Q: What is the starting design, and how does it sit on its target?

A: The target is an M67 family peptidase from Sphingomonas: MTVEISSAARETMLALAADNPLSEVCGLLFGQGSRIDAVTPVRNVAENPLANFELDPSALFAALREERAGGPTVLGYFHSHPNSLSRPSATDIAMARPDNLIWIIIGNELTAWRSTPFGFRQLRVH

The starting design is a 71-residue minibinder: NLERILALVRDYAEDLKRTSGSEIEVEEELTSKGDLIFRFYEDGKLWLIITFSKTSSGGYFPSAYIYREFR

The predicted pose of the binder on its target:
């Protein structure tokens, strides 16, 4: 299965990760179906942001309000790995729920995953 | 922070009640592992589940499942 990412969304995520090499940056993905059209960076409120990310939950509720009002659809999350690993960490796996959301992970490359009842399934990035 | 999460959920639920022409109910659950689950019903139909998974650092990671076939 495939996910498409707009040039603007890709550039935003890559730049944010590059500008913050010692912390996990994170944020929300927006678009339709399997196409990511936009992202919104969100403050990482984790106590140890080098090794973990915790999205500020106020950003999630703001996005849910906007979607209900006819705004863009929330598709999932992105975050970076300062250790350059481009797949879900043990922490990511422990936190994930089987909600079919898309996770974009930025390590030495950008990879995409869907959180399924069978675990993370990698998506082909276009 | 549990108190902040509860306030955010309450505020969101109040916004739904104020802006909806529908009956909104929220079911709350605390699991034995410390996860927080909020189930939102609109006119008796479950349409949103928000889960806050307890992290090893003591914080919470949010997850949302939306049943968009009812929209």

All structures and binding outcomes here come from computation, not measurement. The binder's first helix and third strand cover a target helix, with binder L8, V9, Y12, I50 and F52 gathered around target F61. On the fourth strand, the binder's own F61 meets target F53, Y77, M95 and W103. Salt bridges surround these patches. Each step edits the running best, initially this design, and is compared with it.

Q: What do D15→N/F52→Y do?

A: They are predicted to diminish binding. Binder N15, in the first helix, still touches target R65 but lacks the charge for aspartate's salt bridge. Binder Y52 keeps phenylalanine's contacts with target P57 and F61, bringing a hydroxyl to a nonpolar patch. Either edit could be responsible, and neither is kept.

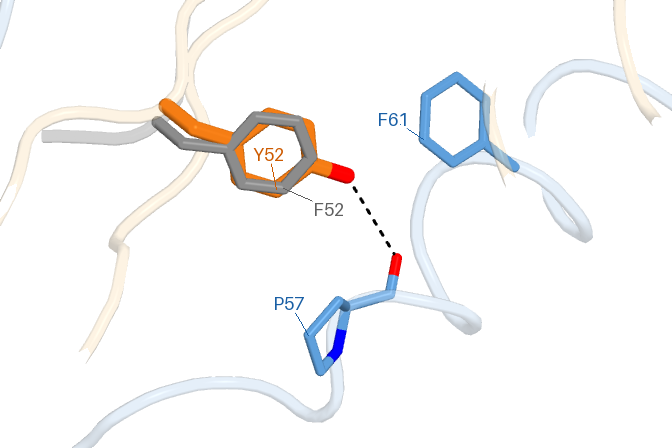
Binder F52→Y beside target P57 and F61, with the old side chain gray, the new one orange and target residues blue. Only one of the repeated predictions is pictured each time, with dashes for its possible hydrogen bonds; the text goes by what most predictions agree on, which may be fewer bonds.

Q: What about L8→K/F61→V?

A: The calculation strongly disfavors them. Binder K8 forms a salt bridge with target D56 and a hydrogen bond to S58, but gives up leucine's contact with P57. Binder V61 reaches only target M95, losing F53, Y77 and W103. The new polar bonds probably cannot repay the lost nonpolar contact.

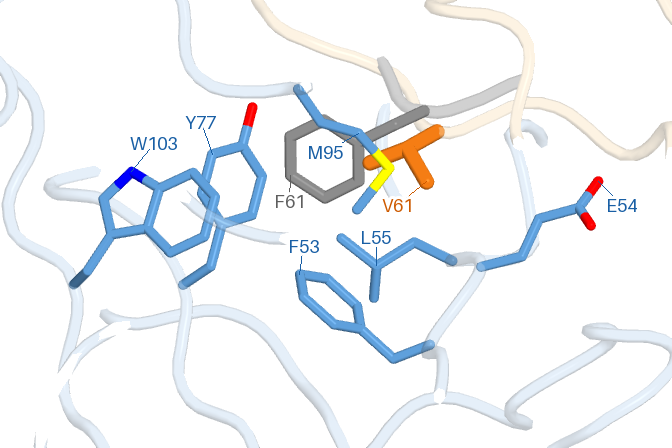
Binder F61→V with target F53, Y77, M95 and W103.

Q: And Y12→M/I50→T?

A: Binding is predicted to diminish sharply. Binder M12 still meets target F61, L64 and R65, and binder T50 still meets target F61, so the contacts do not explain the drop. A flexible chain replacing a ring, or a small polar residue replacing isoleucine, may cover this hydrophobic surface less well.

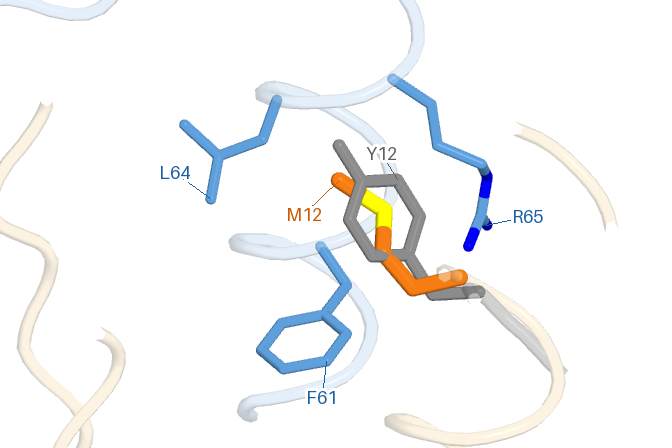
Binder Y12→M against target F61, L64 and R65.

Q: How do Y12→R/D35→Q/L48→W fare?

A: They are heavily disfavored by the calculation, which finds no reliable placement for the binder. Arginine would put a positive charge near target R65, glutamine cannot keep binder D35's salt bridge with target R97, and tryptophan adds bulk where binder L48 only grazes target L64. These explanations remain guesses.

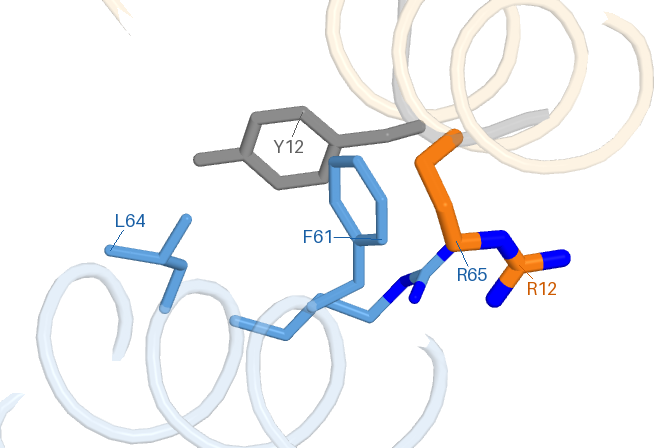
Binder Y12→R, with the variant overlaid on the earlier design's pose, near target F61, L64 and R65.

Q: What happens with A64→P/I66→V?

A: The pair is predicted to boost binding and becomes the running best. On the fourth strand, binder A64 only skims the target, whereas P64 rests against target L60 and L101. The shorter V66 gives up isoleucine's contact with target L64. Binder Y60 gains a backbone hydrogen bond to target E54, while binder T55 and S57 lose their bonds to it. Proline may fill a nonpolar gap and stiffen the backbone, though its effect cannot be separated from valine's.

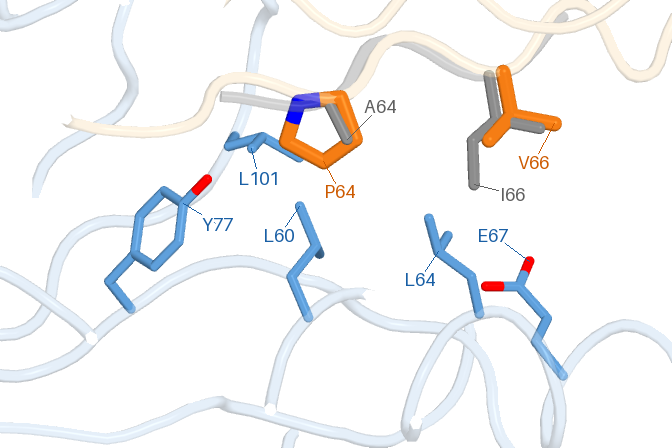
Binder A64→P/I66→V with target L60, L64, E67, Y77 and L101.

Q: What comes of Y12→F/W47→Y/F61→Y?

A: The calculation favors them, and they join P64 and V66 in the running best. Binder F12 keeps target F61, L64 and R65 without a hydroxyl. Binder Y47, on the third strand, lies against target R68, which tryptophan hardly reached. Binder Y61 retains target Y77, M95 and W103, trades F53 and L55 for R97, and hydrogen bonds to D99 and W103. Tyrosine seems suited to a site mixing nonpolar surface with polar partners, but the edits share the credit.

Elsewhere, binder L48 and I50 settle against target L64, and binder S53 hydrogen bonds to target R97, which loses its salt bridge with binder D35.

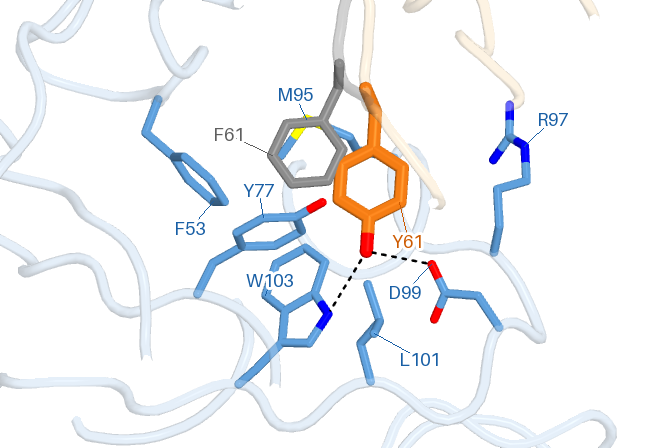
Binder F61→Y among target Y77, M95, R97, D99 and W103.

Q: What is the effect of I5→L/V9→A/R71→L?

A: A large drop in binding is predicted. In the first helix, binder L5 meets target P57 more fully than isoleucine does, and A9 still touches target F61 with a smaller side chain. At the binder's end, L71 loses arginine's salt bridge with target E67 and hydrogen bond to T73. Binder Y61 also loses its bond to target D99. These polar losses may outweigh the gain at P57.

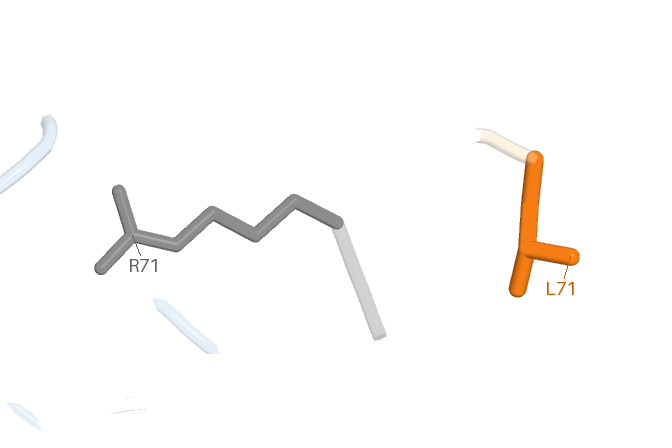
Binder R71→L, with the old binder overlaid on the new pose and no target residue close enough to draw.

Q: How about E42→D/F52→L/Y60→W?

A: This set is strongly disfavored by the calculation. Binder D42, on the second strand, preserves the salt bridge with target R68. However, binder L52 no longer holds target F61, and W60 lacks the backbone hydrogen bond to target E54. Binder L48 and I50 also leave target L64, suggesting a loosened hydrophobic patch.

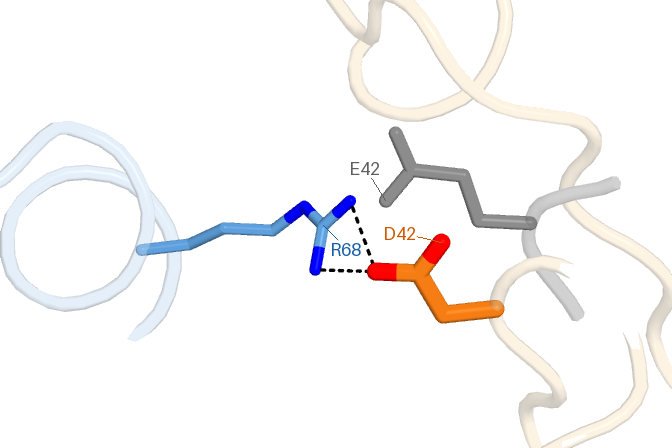
Binder E42→D beside target R68.

Q: And L8→N/Y47→D/V66→L?

A: They are predicted to diminish binding greatly. Binder N8 hydrogen bonds to target S58 and still touches F61, but loses P57. Binder D47 replaces the ring's contact with target R68 with a salt bridge, and L66 reaches target L64 and E67, which valine only brushes. Meanwhile, binder R4 loses its bridge to target D56, and binder L48 and I50 leave target L64. As with K8, a polar residue may be a poor substitute for leucine here.

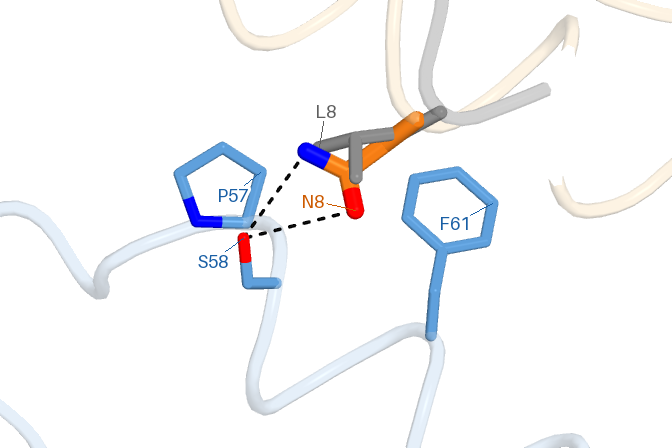
Binder L8→N near target P57, S58 and F61.

Q: What do I5→M/F52→A do?

A: The calculation disfavors them by a wide margin. Binder M5 extends to target P57 and F61, but A52 loses phenylalanine's hold on target F61, and binder L48 and I50 again leave target L64. Removing the ring probably opens a gap that methionine cannot make up for.

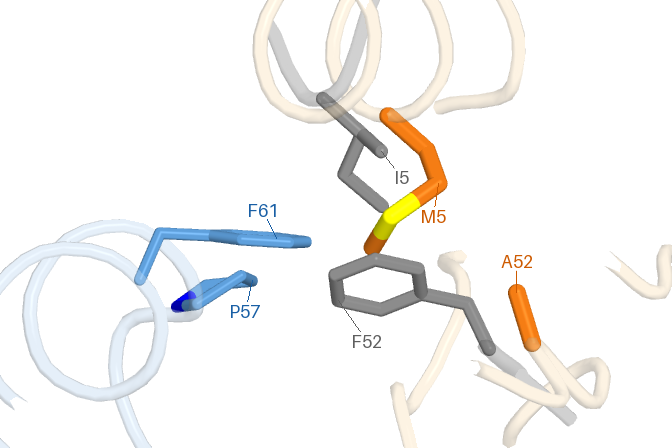
Binder I5→M/F52→A with target P57 and F61.

Q: What about K54→R/Y60→F/Y61→M?

A: Binding is predicted to diminish. Binder K54, on the third strand, only grazes target R97, and R54 has no lasting partner. Binder F60 keeps the backbone bond to target E54, which needs no hydroxyl. Binder M61 touches target F53, Y77, M95 and W103 but loses R97 and tyrosine's hydrogen bonds to D99 and W103, plausibly the main cost.

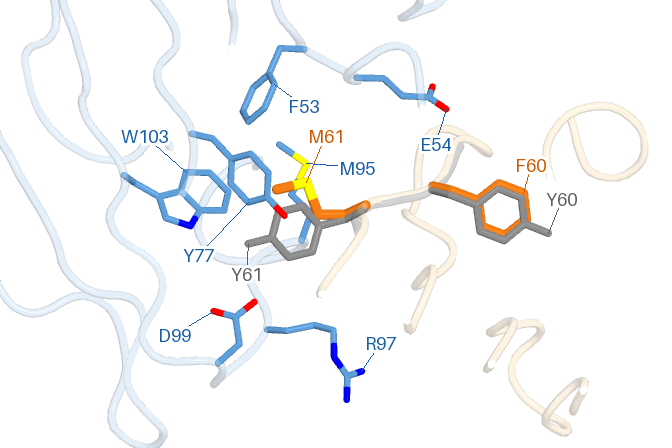
Binder Y60→F/Y61→M with target F53, E54, Y77, M95, D99 and W103.

Q: How do S53→Q/G59→N/Y61→N turn out?

A: They are predicted to diminish binding severely. Binder Q53 keeps serine's hydrogen bond to target R97 and adds one to the backbone of M95. Binder N59 bonds to target E54, which glycine scarcely meets. Binder N61 turns to target E54 and the backbone of L55, abandoning all of tyrosine's partners. Extra hydrogen bonds apparently do not compensate for vacating the ring's site.

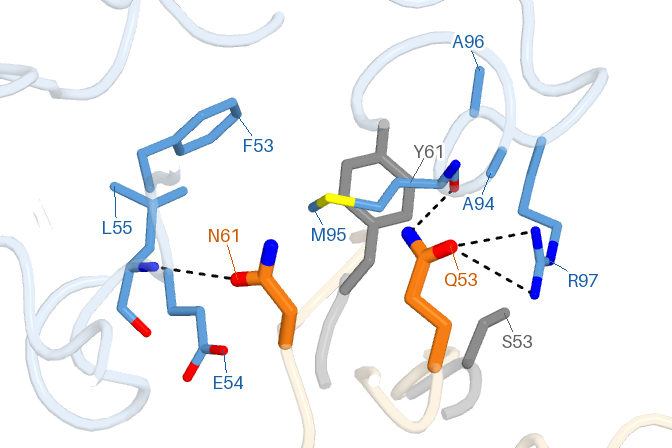
Binder S53→Q/Y61→N with target E54, L55, M95 and R97.

Q: What happens with Y47→E/S63→N?

A: The calculation weighs heavily against them, and the binder shifts position. Binder E47 loses tyrosine's contact with target R68 and forms no steady salt bridge, despite its complementary charge. On the fourth strand, binder N63 gives up serine's hydrogen bond to target D99 for contacts with R97 and the backbone of M95. Binder L48 and I50 leave target L64. Either edit could drive the shift.

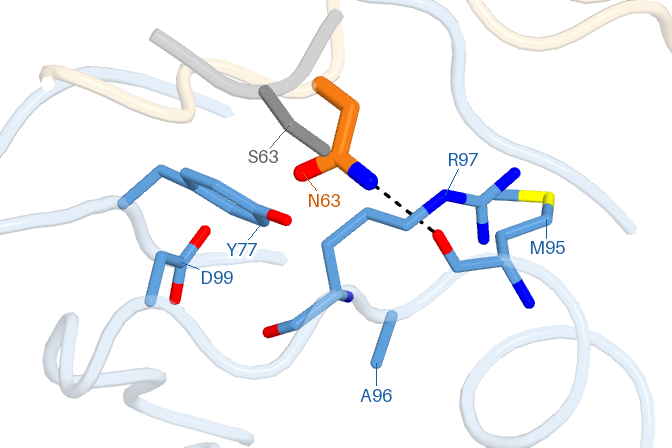
Binder S63→N, with the old binder overlaid on the new pose, near target M95, R97 and D99.

Q: And K45→E/Y61→M?

A: A steep fall in binding is predicted. Binder position 45, on the third strand, has no stable target contact with either charge. Binder M61 again keeps nonpolar contacts but loses the hydrogen bonds to target D99 and W103. That points toward the methionine, although the charge reversal could act indirectly.

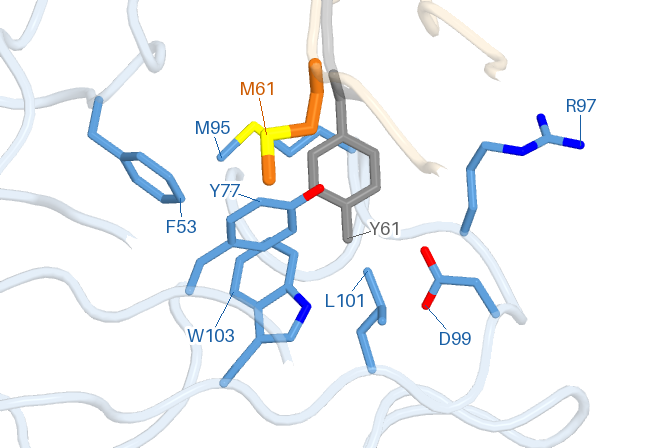
Binder Y61→M among target F53, Y77, M95, D99 and W103.

Q: What is the result of L8→V/I50→K/F52→M?

A: They are strongly disfavored by the calculation, and no dependable binding arrangement emerges. All three original binder residues touch target F61. Shortening one, charging another and removing the third's ring probably disrupts that hydrophobic cluster, though there are no new contacts to judge by.

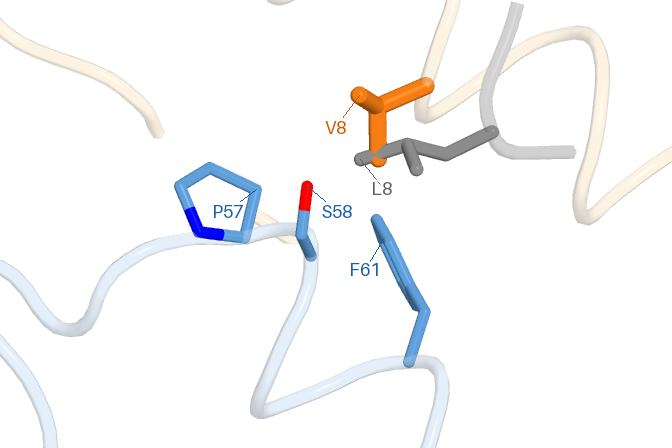
Binder L8→V with target P57, S58 and F61.

Q: What about L48→V/Y61→M?

A: These are predicted to diminish binding substantially. Binder V48 falls short of target L64, which leucine reaches. Binder M61 meets target F53, E54, L55, Y77 and M95, but loses W103, R97 and D99. Every variant with M61 is disfavored, though each carries other edits too.

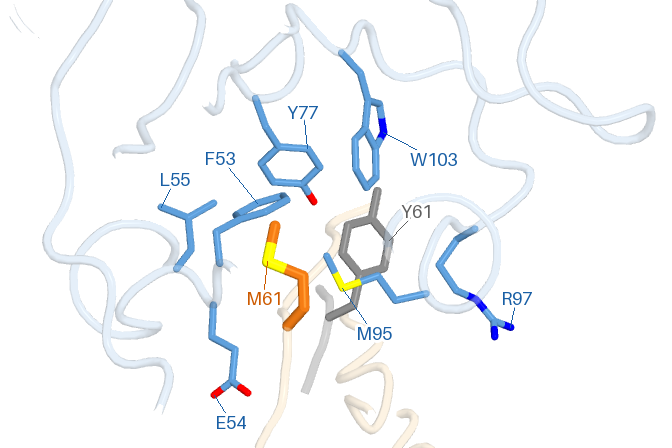
Binder Y61→M with target F53, E54, L55, Y77, M95, R97 and W103.

Q: Which design is best overall?

A: The one carrying Y12→F/W47→Y/F61→Y/A64→P/I66→V is predicted to bind far better than the start, with a confidently modelled interface: NLERILALVRDFAEDLKRTSGSEIEVEEELTSKGDLIFRFYEDGKLYLIITFSKTSSGGYYPSPYVYREFR

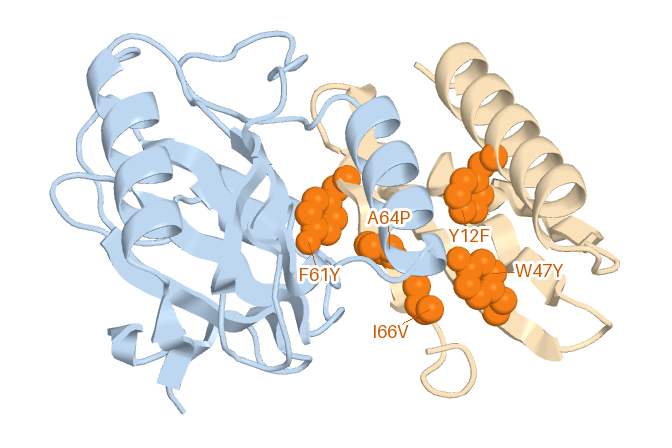
The final complex, with the target pale blue, the binder pale orange and side chains that differ from the start as orange spheres.

Q: What does this target want from a binder?

A: The predictions favor hydrophobic cover over target F61 and L64, supplied by binder L8, V9, F12, L48, I50 and F52. At binder position 61 they favor tyrosine, whose ring meets target Y77, M95 and W103 while its hydroxyl can bond to D99 and W103. Nearby, binder P62 and P64 rest on target L60, and the small polar S53 and S63 bond to target R97 and D99.

Around the edge, the favored design pairs binder R4, D15, E42 and R71 with oppositely charged target D56, R65, R68 and E67, and lays binder Y47 against target R68.

Since edits come in groups, individual preferences are inferences. The predictions argue against shrinking the hydrophobic cluster or making it polar, removing the ring at binder position 12, 47, 52 or 61, and trading nonpolar contact for extra hydrogen bonds or salt bridges.